Student: The target is tRNA (guanine-N(7)-)-methyltransferase from Mesoplasma florum.

Its sequence is: MRLRNKPWVKEYLEKNDKYLISWDKETKINLSDLFNNKKQPVHLEIGCGKGNFITNHALKESDINFIGMEKEETVVGVALKKTLAEFEQRNKEVTNLKYFNDFAEDLSDIFAPSSIDKIYLNFSDPWPKARHSKKRLTYRTFLDIYANIIKSHGILEFKTDNDGLFAFSLEEIAENKNWELIYQTTDLYSDIEALKNNIPTEYETKFHTAGKNINKLIIKKTF

The starting nanobody is: QVQLQESGGGLVQPGGSLRLSCAASGSILDFNNMGWYRQDPGKGRELVALILFNGIAVYAGSVKGRFTISRDNAKNTVYLEMSSLKPEDTAVYYCNAVLTGTYPGDKDFWGQGTQVTVSS

A model of the two together, with the target as the first chain:
Amino acid sequence: MRLRNKPWVKEYLEKNDKYLISWDKETKINLSDLFNNKKQPVHLEIGCGKGNFITNHALKESDINFIGMEKEETVVGVALKKTLAEFEQRNKEVTNLKYFNDFAEDLSDIFAPSSIDKIYLNFSDPWPKARHSKKRLTYRTFLDIYANIIKSHGILEFKTDNDGLFAFSLEEIAENKNWELIYQTTDLYSDIEALKNNIPTEYETKFHTAGKNINKLIIKKTF
Amino acid sequence: QVQLQESGGGLVQPGGSLRLSCAASGSILDFNNMGWYRQDPGKGRELVALILFNGIAVYAGSVKGRFTISRDNAKNTVYLEMSSLKPEDTAVYYCNAVLTGTYPGDKDFWGQGTQVTVSS
């Protein structure tokens, strides 16, 4: 999703740069330098959008460090503003969440091997034409990249409204030795037990309210 | 510390109504999904209603259309409004909060329970 240009965003991000991750585009990020509590697990959301999901996770799970990755500067600005407002409303400081306003086709250029504890993929672009299948974030080359940066027995969670992308993702996972499928559903909101642990995204809420089934899967690195 | 306290149970005739309350400590409602479970003697607990922290409510089939779960963040309270009560609804009702988003093995917190008896 792309927001209209918001002229306040550039200045806002400059004033709040301590909540942003800097990357020189040449060397991997040193995760131990990002957060005061260096012993906490690191969770990554790829394509965090307006930050509802990752903000709620950071509020709920103060013992985990979160990185929200989003390439669109305007979207990151909106997300950070939401994060700061939600934490301030609760008299809390943001100590366990940073935004990464950048992108690399190969996340191994950004993150060291076995450095991430958990990955979230929420409502990624389905690329519906077969010729674009290599752009889908669950395509085999991406699954291999995620397996490289994630720790042994690390978890990837994937949610989508798109039934075709979900079926494609299951096929790619079935062919990948690095990943074991440990949960799947084509209708998350009919699985009341799974929902008790669910933190919804803004897109998830919109689609569910409109009557669309929400697909979810969880995969675990086999090593 | 998380503390959950249920109230509002009692004896009611079939077709009657009750409103259960679950008072929660701290700001737990802002972050966590909250549920109502019920339990007959000698059986496991059955999840009957769940409210996500964003306000979406989901119900077990046996109570859909008769029970309504809601939350009032200002009072740190979750409610279960029960109508058209049946003898089968007789149980101890428990309020539940899940404090982690990790699946499976999440840490659950429970209240002490409140008895609902539906009897002619």
């Amino acid at each position: 999703m792309r927001l209209r240009n918001k002229p306040w965003v550039k200045e806002y991000l400059e004033k709040n740069d301590k909540y942003l991750i800097s990357w020189d585009k040449e060397t991997k990020i040193n995760l131990s330098d990002l957060f005061n509590n260096k012993k906490q697990p690191v969770h990554l959301e790829i394509g965090c959008g307006k930050g509802n999901f990752i903000t709620n996770h950071a509020l709920k799970e103060s013992d985990i460090n979160f990185i929200g990755m989003e390439k669109e500067e305007t979207v990151v600005g909106v997300a950070l503003k939401k994060t700061l407002a939600e934490f301030e409303q609760r008299n809390k400081e943001v100590t366990n969440l940073k935004y990464f306003n950048d992108f690399a086709e190969d996340l191994s250029d950004i993150f060291a091997p076995s450095s991430i504890d958990k990955i979230y993929l929420n409502f990624s672009d389905p690329w519906p034409k077969a010729r674009h299948s290599k752009k889908r974030l669950t395509y085999r080359t991406f699954l291999d990249i995620y397996a490289n940066i994630i720790k042994s027995h690390g978890i990837l969670e994937f949610k989508t409204d798109n039934d075709g992308l979900f079926a494609f993702s299951l096929e790619e996972i079935a062919e990948n030795k690095n990943w074991e499928l440990i949960y799947q559903t084509t209708d998350l909101y009919s699985d009341i037990e799974a929902l008790k642990n669910n933190i919804p995204t803004e897109y998830e809420t919109k689609f569910h309210t409109a009557g669309k089934n929400i697909n979810k899967l969880i995969i675990k690195k086999t090593f | 510390q998380v503390q959950l306290q249920e109230s509002g149970g009692g004896l009611v005739q079939p077709g009657g109504s009750l409103r259960l309350s679950c008072a929660a400590s701290g700001s737990i409602l802002d972050f966590n999904n909250m549920g109502w479970y019920r339990q007959d003697p000698g059986k496991g607990r059955e999840l009957v209603a769940l409210i996500l922290f964003n306000g979406i409510a989901v119900y077990a089939g046996s109570v859909k259309g008769r029970f309504t779960i809601s939350r009032d963040n200002a009072k740190n309270t979750v409610y279960l409004e029960m109508s058209s009560l049946k003898p089968e609804d007789t149980a101890v009702y428990y309020c539940n909060a899940v404090l982690t988003g990790t699946y499976p093995g999440d840490k659950d917190f429970w209240g002490q329970g409140t008895q609902v008896t539906v009897s002619s």

All structures and outcomes here are computed predictions about the interface, not measurements.

The first trial puts tryptophan in place of Phe53, numbering sequentially along each chain. This CDR2 residue rests against the target's Asn56, Ile199 and Pro200. What happens?

Tutor: The mutation is predicted to impair binding severely, and no reliable pose emerges. The larger ring may be hard to accommodate in this particular design. The starting sequence remains our template, the best design so far.

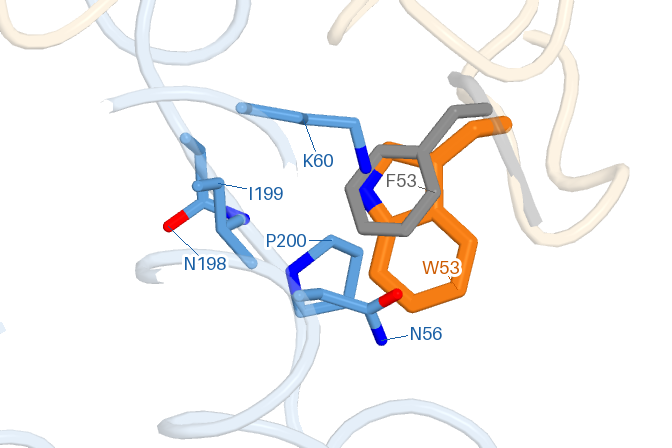
Tryptophan in place of Phe53, with the old side chain gray, the new one orange and target residues, including Asn56, Ile199 and Pro200, blue. In every panel, a dashed line is a polar contact in that particular model; the description keeps to bonds found in a majority of the models.

Student: What about leucine in place of Tyr59, a CDR2 residue that grazes the target's Ile192?

Tutor: That is predicted to improve binding, so Leu59 joins the template. Leucine also only grazes Ile192, so the contacts don't explain the gain.

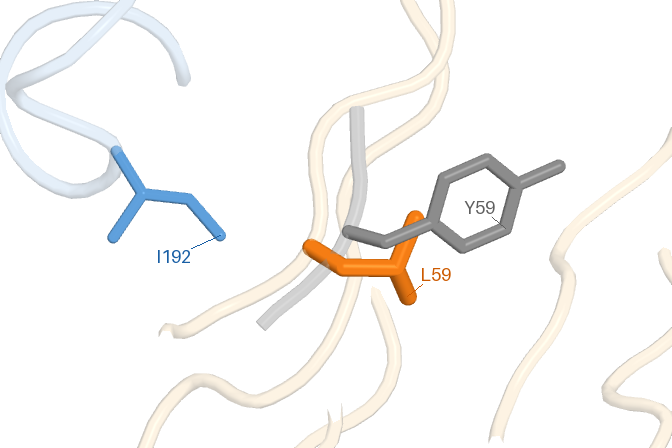
Leucine in place of Tyr59, with target Ile192.

Student: In CDR3, Tyr103 lies against the target's Ile218. How does tryptophan fare in its place?

Tutor: Predicted binding is about the same, and the template keeps tyrosine. Tryptophan finds no lasting contact, while framework Leu47 gains one with the target's Lys196, perhaps offsetting the loss.

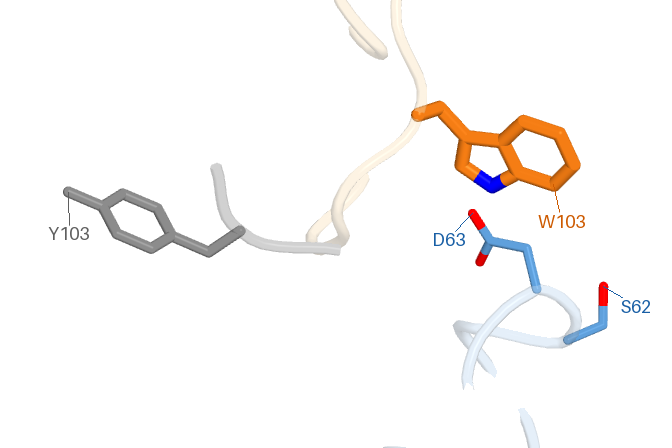
Tryptophan in place of Tyr103, with the old binder overlaid on the new pose and target Ser62 and Asp63 drawn.

Student: And valine in place of Leu52, which sits in CDR2 against the target's Tyr189, Leu195 and Pro200?

Tutor: It is predicted to destabilize the complex greatly, so leucine stays. The binder can't be placed with confidence. Valine is hydrophobic too, but may be too short to reach across this patch.

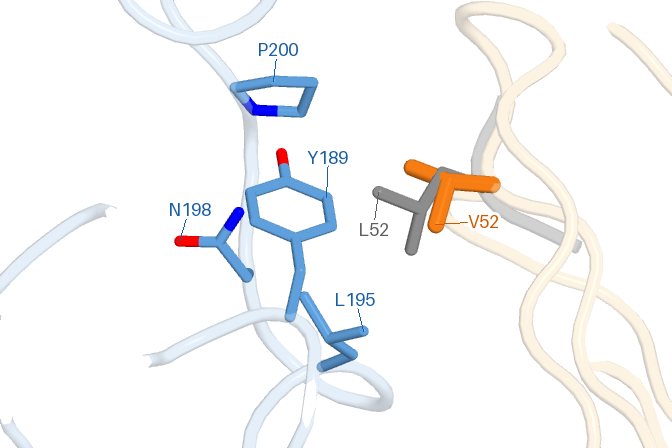
Valine in place of Leu52, with target Tyr189, Leu195 and Pro200.

Student: Asn54 in CDR2 touches the target's Pro200 and hydrogen-bonds to its Thr205. What does serine do in its place?

Tutor: Serine is predicted to impair binding sharply and is dropped. There is no dependable pose to inspect, but the bond to Thr205 may need the reach and geometry of asparagine's amide.

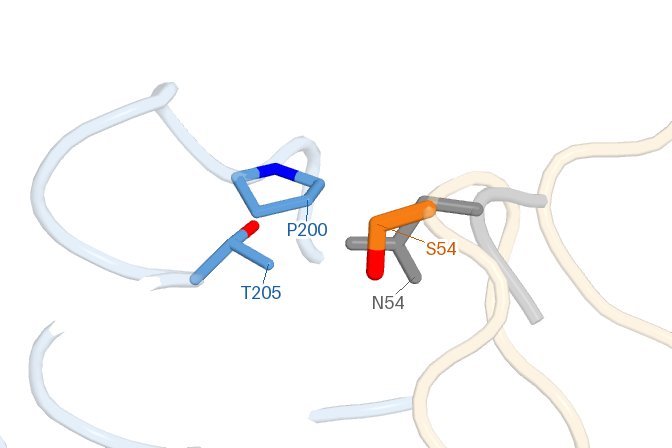
Serine in place of Asn54, with target Pro200 and Thr205.

Student: The next trial combines aspartate in place of that same Asn54 with phenylalanine in place of Leu99 and valine in place of Thr100. In CDR3, Leu99 skims the target's Lys60, while Thr100 hydrogen-bonds to that lysine and touches target Asn197.

Tutor: Together they are predicted to destabilize the complex severely, and none is kept. The pose is uncertain. Aspartate replaces a hydrogen-bond donor with a charge, valine removes a hydroxyl and phenylalanine adds bulk, so any could be responsible.

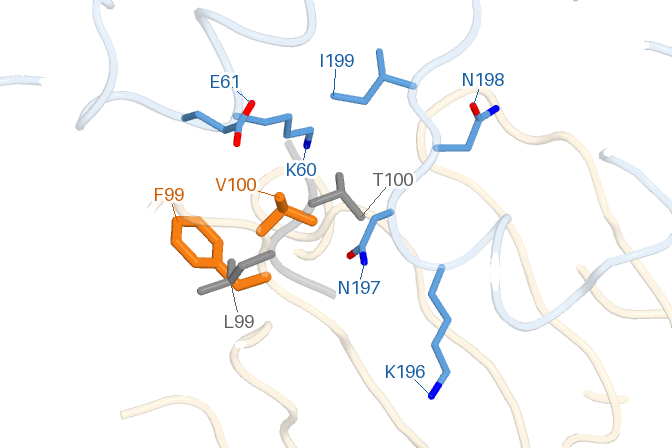
Valine in place of Thr100 and phenylalanine in place of Leu99, with target Lys60, Glu61 and Asn197.

Student: What of tyrosine in place of Leu59, asparagine in place of Thr102 and glutamate in place of Asp108? Leu59 grazes target Ile192. In CDR3, Thr102 makes a backbone hydrogen bond to target Glu61, and Asp108 forms a salt bridge with target Lys196.

Tutor: This set is predicted to impair binding greatly, so the template stands. Tyr59 still grazes Ile192 and Glu108 keeps the salt bridge, but Asn102 has no stable partner. The binder's Asn33 gains packing against target Lys196, while its Leu47 loses target Glu193. Undoing the helpful Leu59 and losing the Glu61 bond may both contribute.

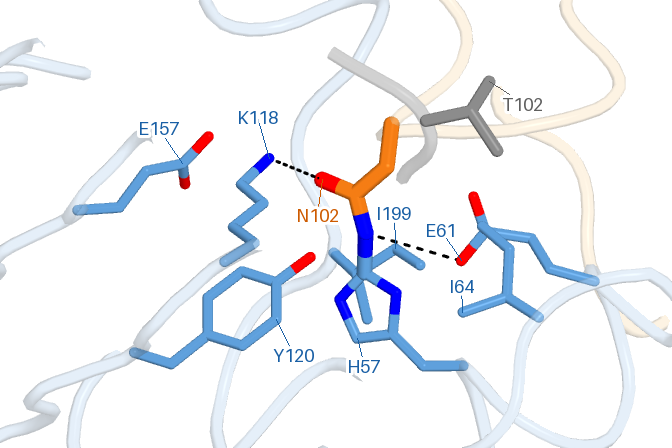
Asparagine in place of Thr102, with target residues including Glu61, Lys118 and Glu157.

Student: Next come tyrosine in place of Asn33, phenylalanine in place of Leu59 and asparagine in place of Asp106. Asn33 in CDR1 hydrogen-bonds to the target's backbone at Leu195, Lys196 and Asn198. Leu59 and CDR3's Asp106 lightly touch target Ile192 and Asn197, respectively.

Tutor: They are predicted to destabilize the complex markedly and are discarded. The pose shifts: Tyr33 leans on Lys196 without the backbone bonds, and Phe59 and Asn106 hold no steady contact. The binder's Phe31 loses target Lys60 and Arg90, and its Leu47 loses target Glu193. A small amide suits exposed backbone, so losing Asn33 is a plausible cause, though it isn't isolated.

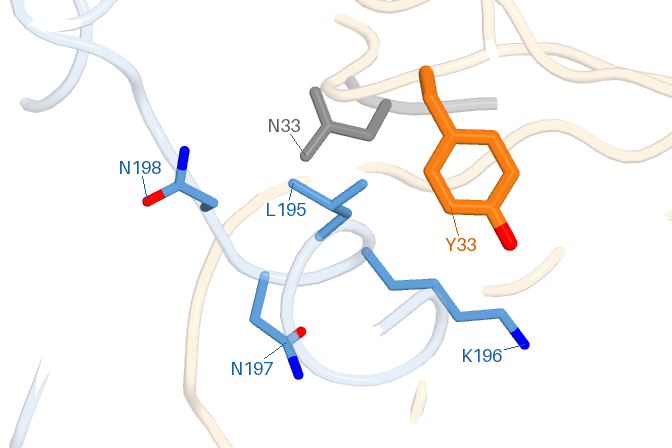
Tyrosine in place of Asn33, with target Leu195 through Asn198.

Student: How about serine in place of Phe31? That CDR1 ring lies against the target's Leu59, Lys60 and Arg90.

Tutor: Predicted binding hardly changes, and the template keeps phenylalanine. Serine merely brushes Lys60, which suggests that the ring contributes less than its contacts imply.

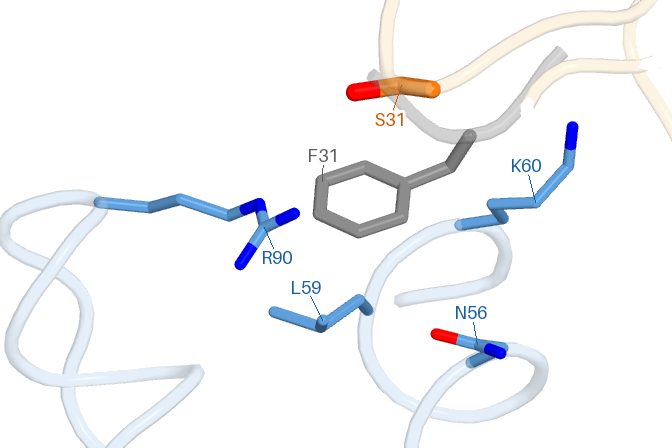
Serine in place of Phe31, with target Leu59, Lys60 and Arg90.

Student: And threonine in place of its neighbor Asn32, which only just reaches the target's Lys60?

Tutor: That is predicted to impair binding, so asparagine stays. Threonine makes no consistent contact. Its branched side chain might disturb CDR1, since so faint a lost contact explains little.

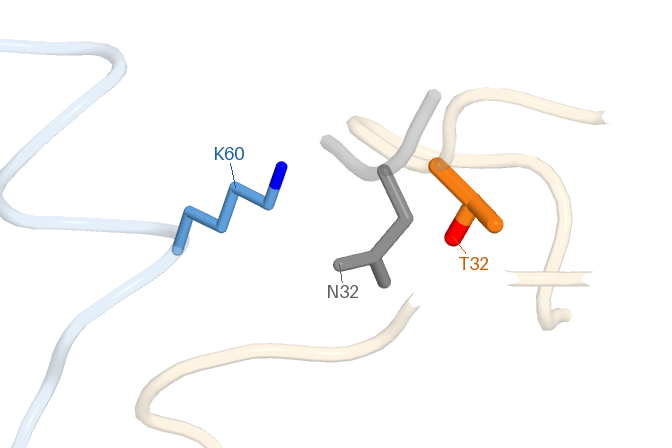
Threonine in place of Asn32, with target Lys60.

Student: What follows from serine in place of Asp30, tyrosine in place of Leu52 and glycine in place of Thr100? Asp30 in CDR1 has no steady contact in this template. Leu52 meets the target's Tyr189, Leu195 and Pro200, and Thr100 its Lys60 and Asn197.

Tutor: The complex is predicted to be about as stable as before, so the template is unchanged. Tyr52 lies against target Leu195, Asn198 and Pro200 and hydrogen-bonds to the Leu195 backbone. Ser30 and Gly100 touch the target only faintly. The binder's Asn32 gains target Lys60, Ile199 and a bond to the Asn198 backbone, but its Phe31 loses Lys60 and Arg90, and its Asn33 loses the Leu195 bond. Gains and losses may cancel.

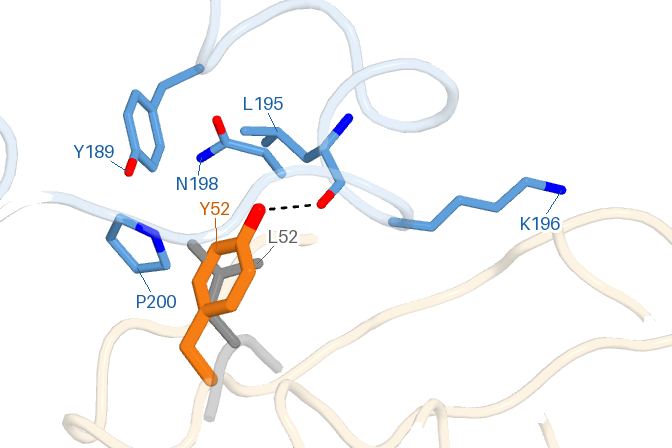
Tyrosine in place of Leu52, with target Leu195, Asn198 and Pro200.

Student: Now take tyrosine in place of Phe31, aspartate in place of Leu52 and tyrosine in place of Phe53. On the target, Phe31 touches Leu59, Lys60 and Arg90; Leu52 touches Tyr189, Leu195 and Pro200; and Phe53 touches Asn56, Ile199 and Pro200.

Tutor: These are predicted to impair binding severely, and none carries forward. No trustworthy pose results. Burying aspartate's charge in a hydrophobic patch is a likely cost, but the tyrosines can't be cleared.

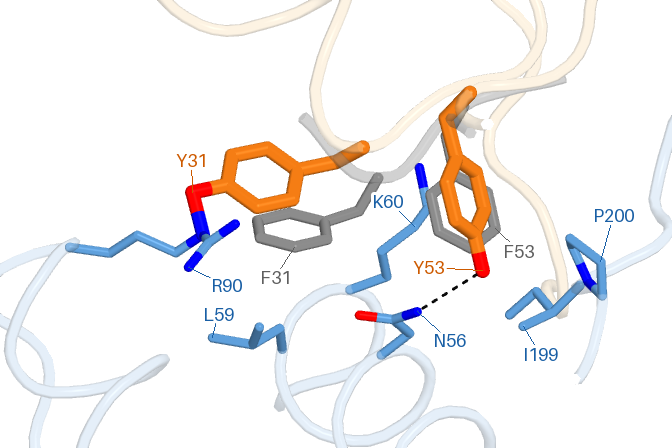
Tyrosines in place of Phe53 and Phe31, with target Asn56, Lys60, Arg90 and Pro200.

Student: What about methionine in place of Asn54, the partner of the target's Pro200 and Thr205?

Tutor: Methionine is predicted to destabilize the complex greatly, so Asn54 remains. The pose is again unresolved. With serine and the aspartate combination also faring poorly, this site seems to favor a compact, neutral amide.

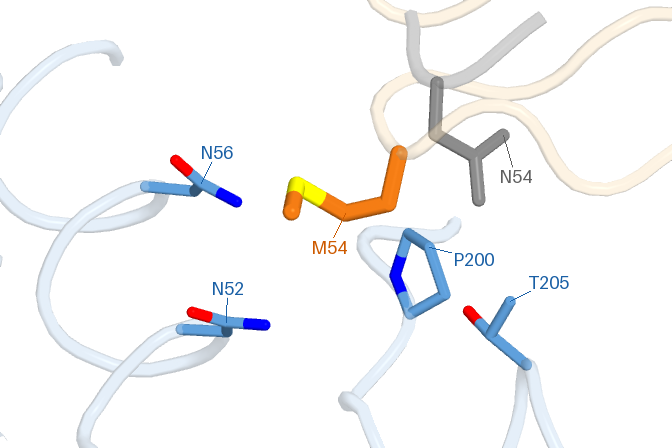
Methionine in place of Asn54, with target Pro200 and Thr205.

Student: Another trial has leucine in place of Phe31, tryptophan in place of Phe53 and tryptophan in place of Tyr103. On the target, Phe31 meets Leu59, Lys60 and Arg90; Phe53 meets Asn56, Ile199 and Pro200; and Tyr103 meets Ile218.

Tutor: The combination is predicted to improve binding and becomes the template. Leu31 nestles against target Leu59 and Lys60, with a backbone hydrogen bond to the lysine. Trp53 rests on Asn56 and Pro200. Trp103 covers target Ile182 and Ile218 and makes a backbone hydrogen bond to target Lys118. The binder's Asn32, Thr102 and Asp106 gain hydrogen bonds to target Lys60, Glu61 and Asn197, respectively.

Alone, Trp53 is strongly unfavorable in the starting design, and Trp103 is neutral in the next template. Perhaps a smaller residue at 31 makes room for Trp53, but no single mutation can take the credit.

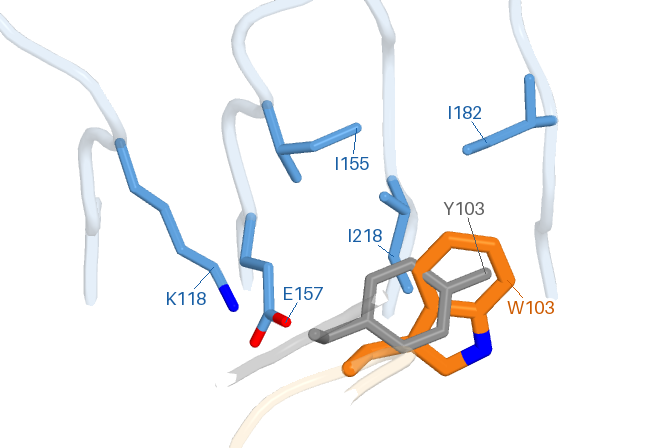
Tryptophan in place of Tyr103, with target Lys118, Ile182 and Ile218.

Student: And serine in place of Thr100, which now only skims the target's Lys60, Glu61 and Asn197?

Tutor: It is predicted to stabilize the complex and is kept. Ser100 makes a backbone hydrogen bond to Asn197. The binder's Leu31, Ile56 and Val98 gain contacts with target Asn56, Thr205 and Asn197, respectively, although Thr102 and Asp106 lose their new bonds. Removing a methyl group may let CDR3 settle more comfortably.

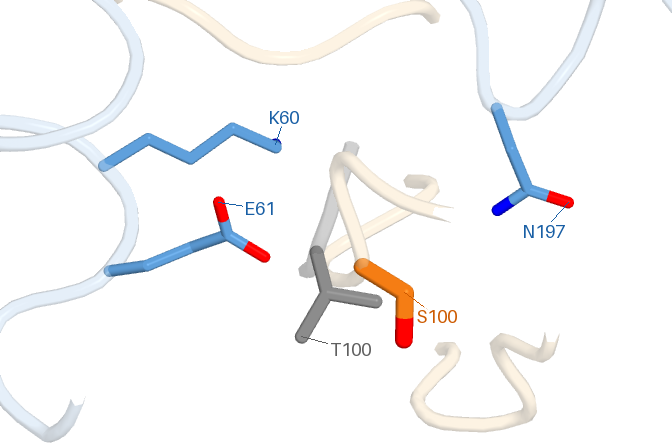
Serine in place of Thr100, with target Lys60, Glu61 and Asn197.

Student: Which design comes out best?

Tutor: The current template, carrying Leu31, Trp53, Leu59, Ser100 and Trp103. Together these are predicted to improve binding greatly over the start, and the interface is modelled with confidence.

Its sequence is: QVQLQESGGGLVQPGGSLRLSCAASGSILDLNNMGWYRQDPGKGRELVALILWNGIAVLAGSVKGRFTISRDNAKNTVYLEMSSLKPEDTAVYYCNAVLSGTWPGDKDFWGQGTQVTVSS

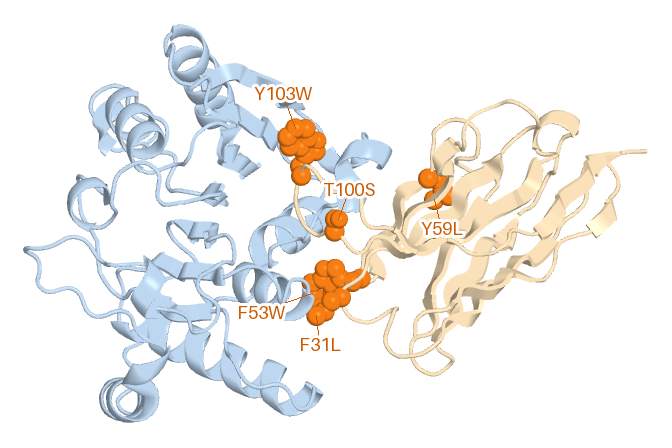
The final complex, with the target pale blue, the binder pale orange and side chains that differ from the start as orange spheres.

Student: So what does this target want from a binder?

Tutor: The predictions favor hydrophobic side chains, here Leu47, Leu50, Leu52, Ile56 and Val58, over the target's Tyr189, Ile192 and Leu195. Around them, they favor Asn54 bonding to target Thr205, Asn32 beside target Lys60 and probably Asn33 against the target's backbone. CDR3 adds backbone hydrogen bonds, with serine preferred to threonine at 100. Leu31, Trp53 and Trp103 are favored as a set, with Trp53 on target Asn56 and Pro200, and Trp103 on target Ile155, Ile182 and Ile218.

They argue against replacing Asn54, shortening Leu52 or introducing Trp53 alone. Less certainly, because those mutations come in combinations, they disfavor a charge at binder position 52 and a bulky ring at 33.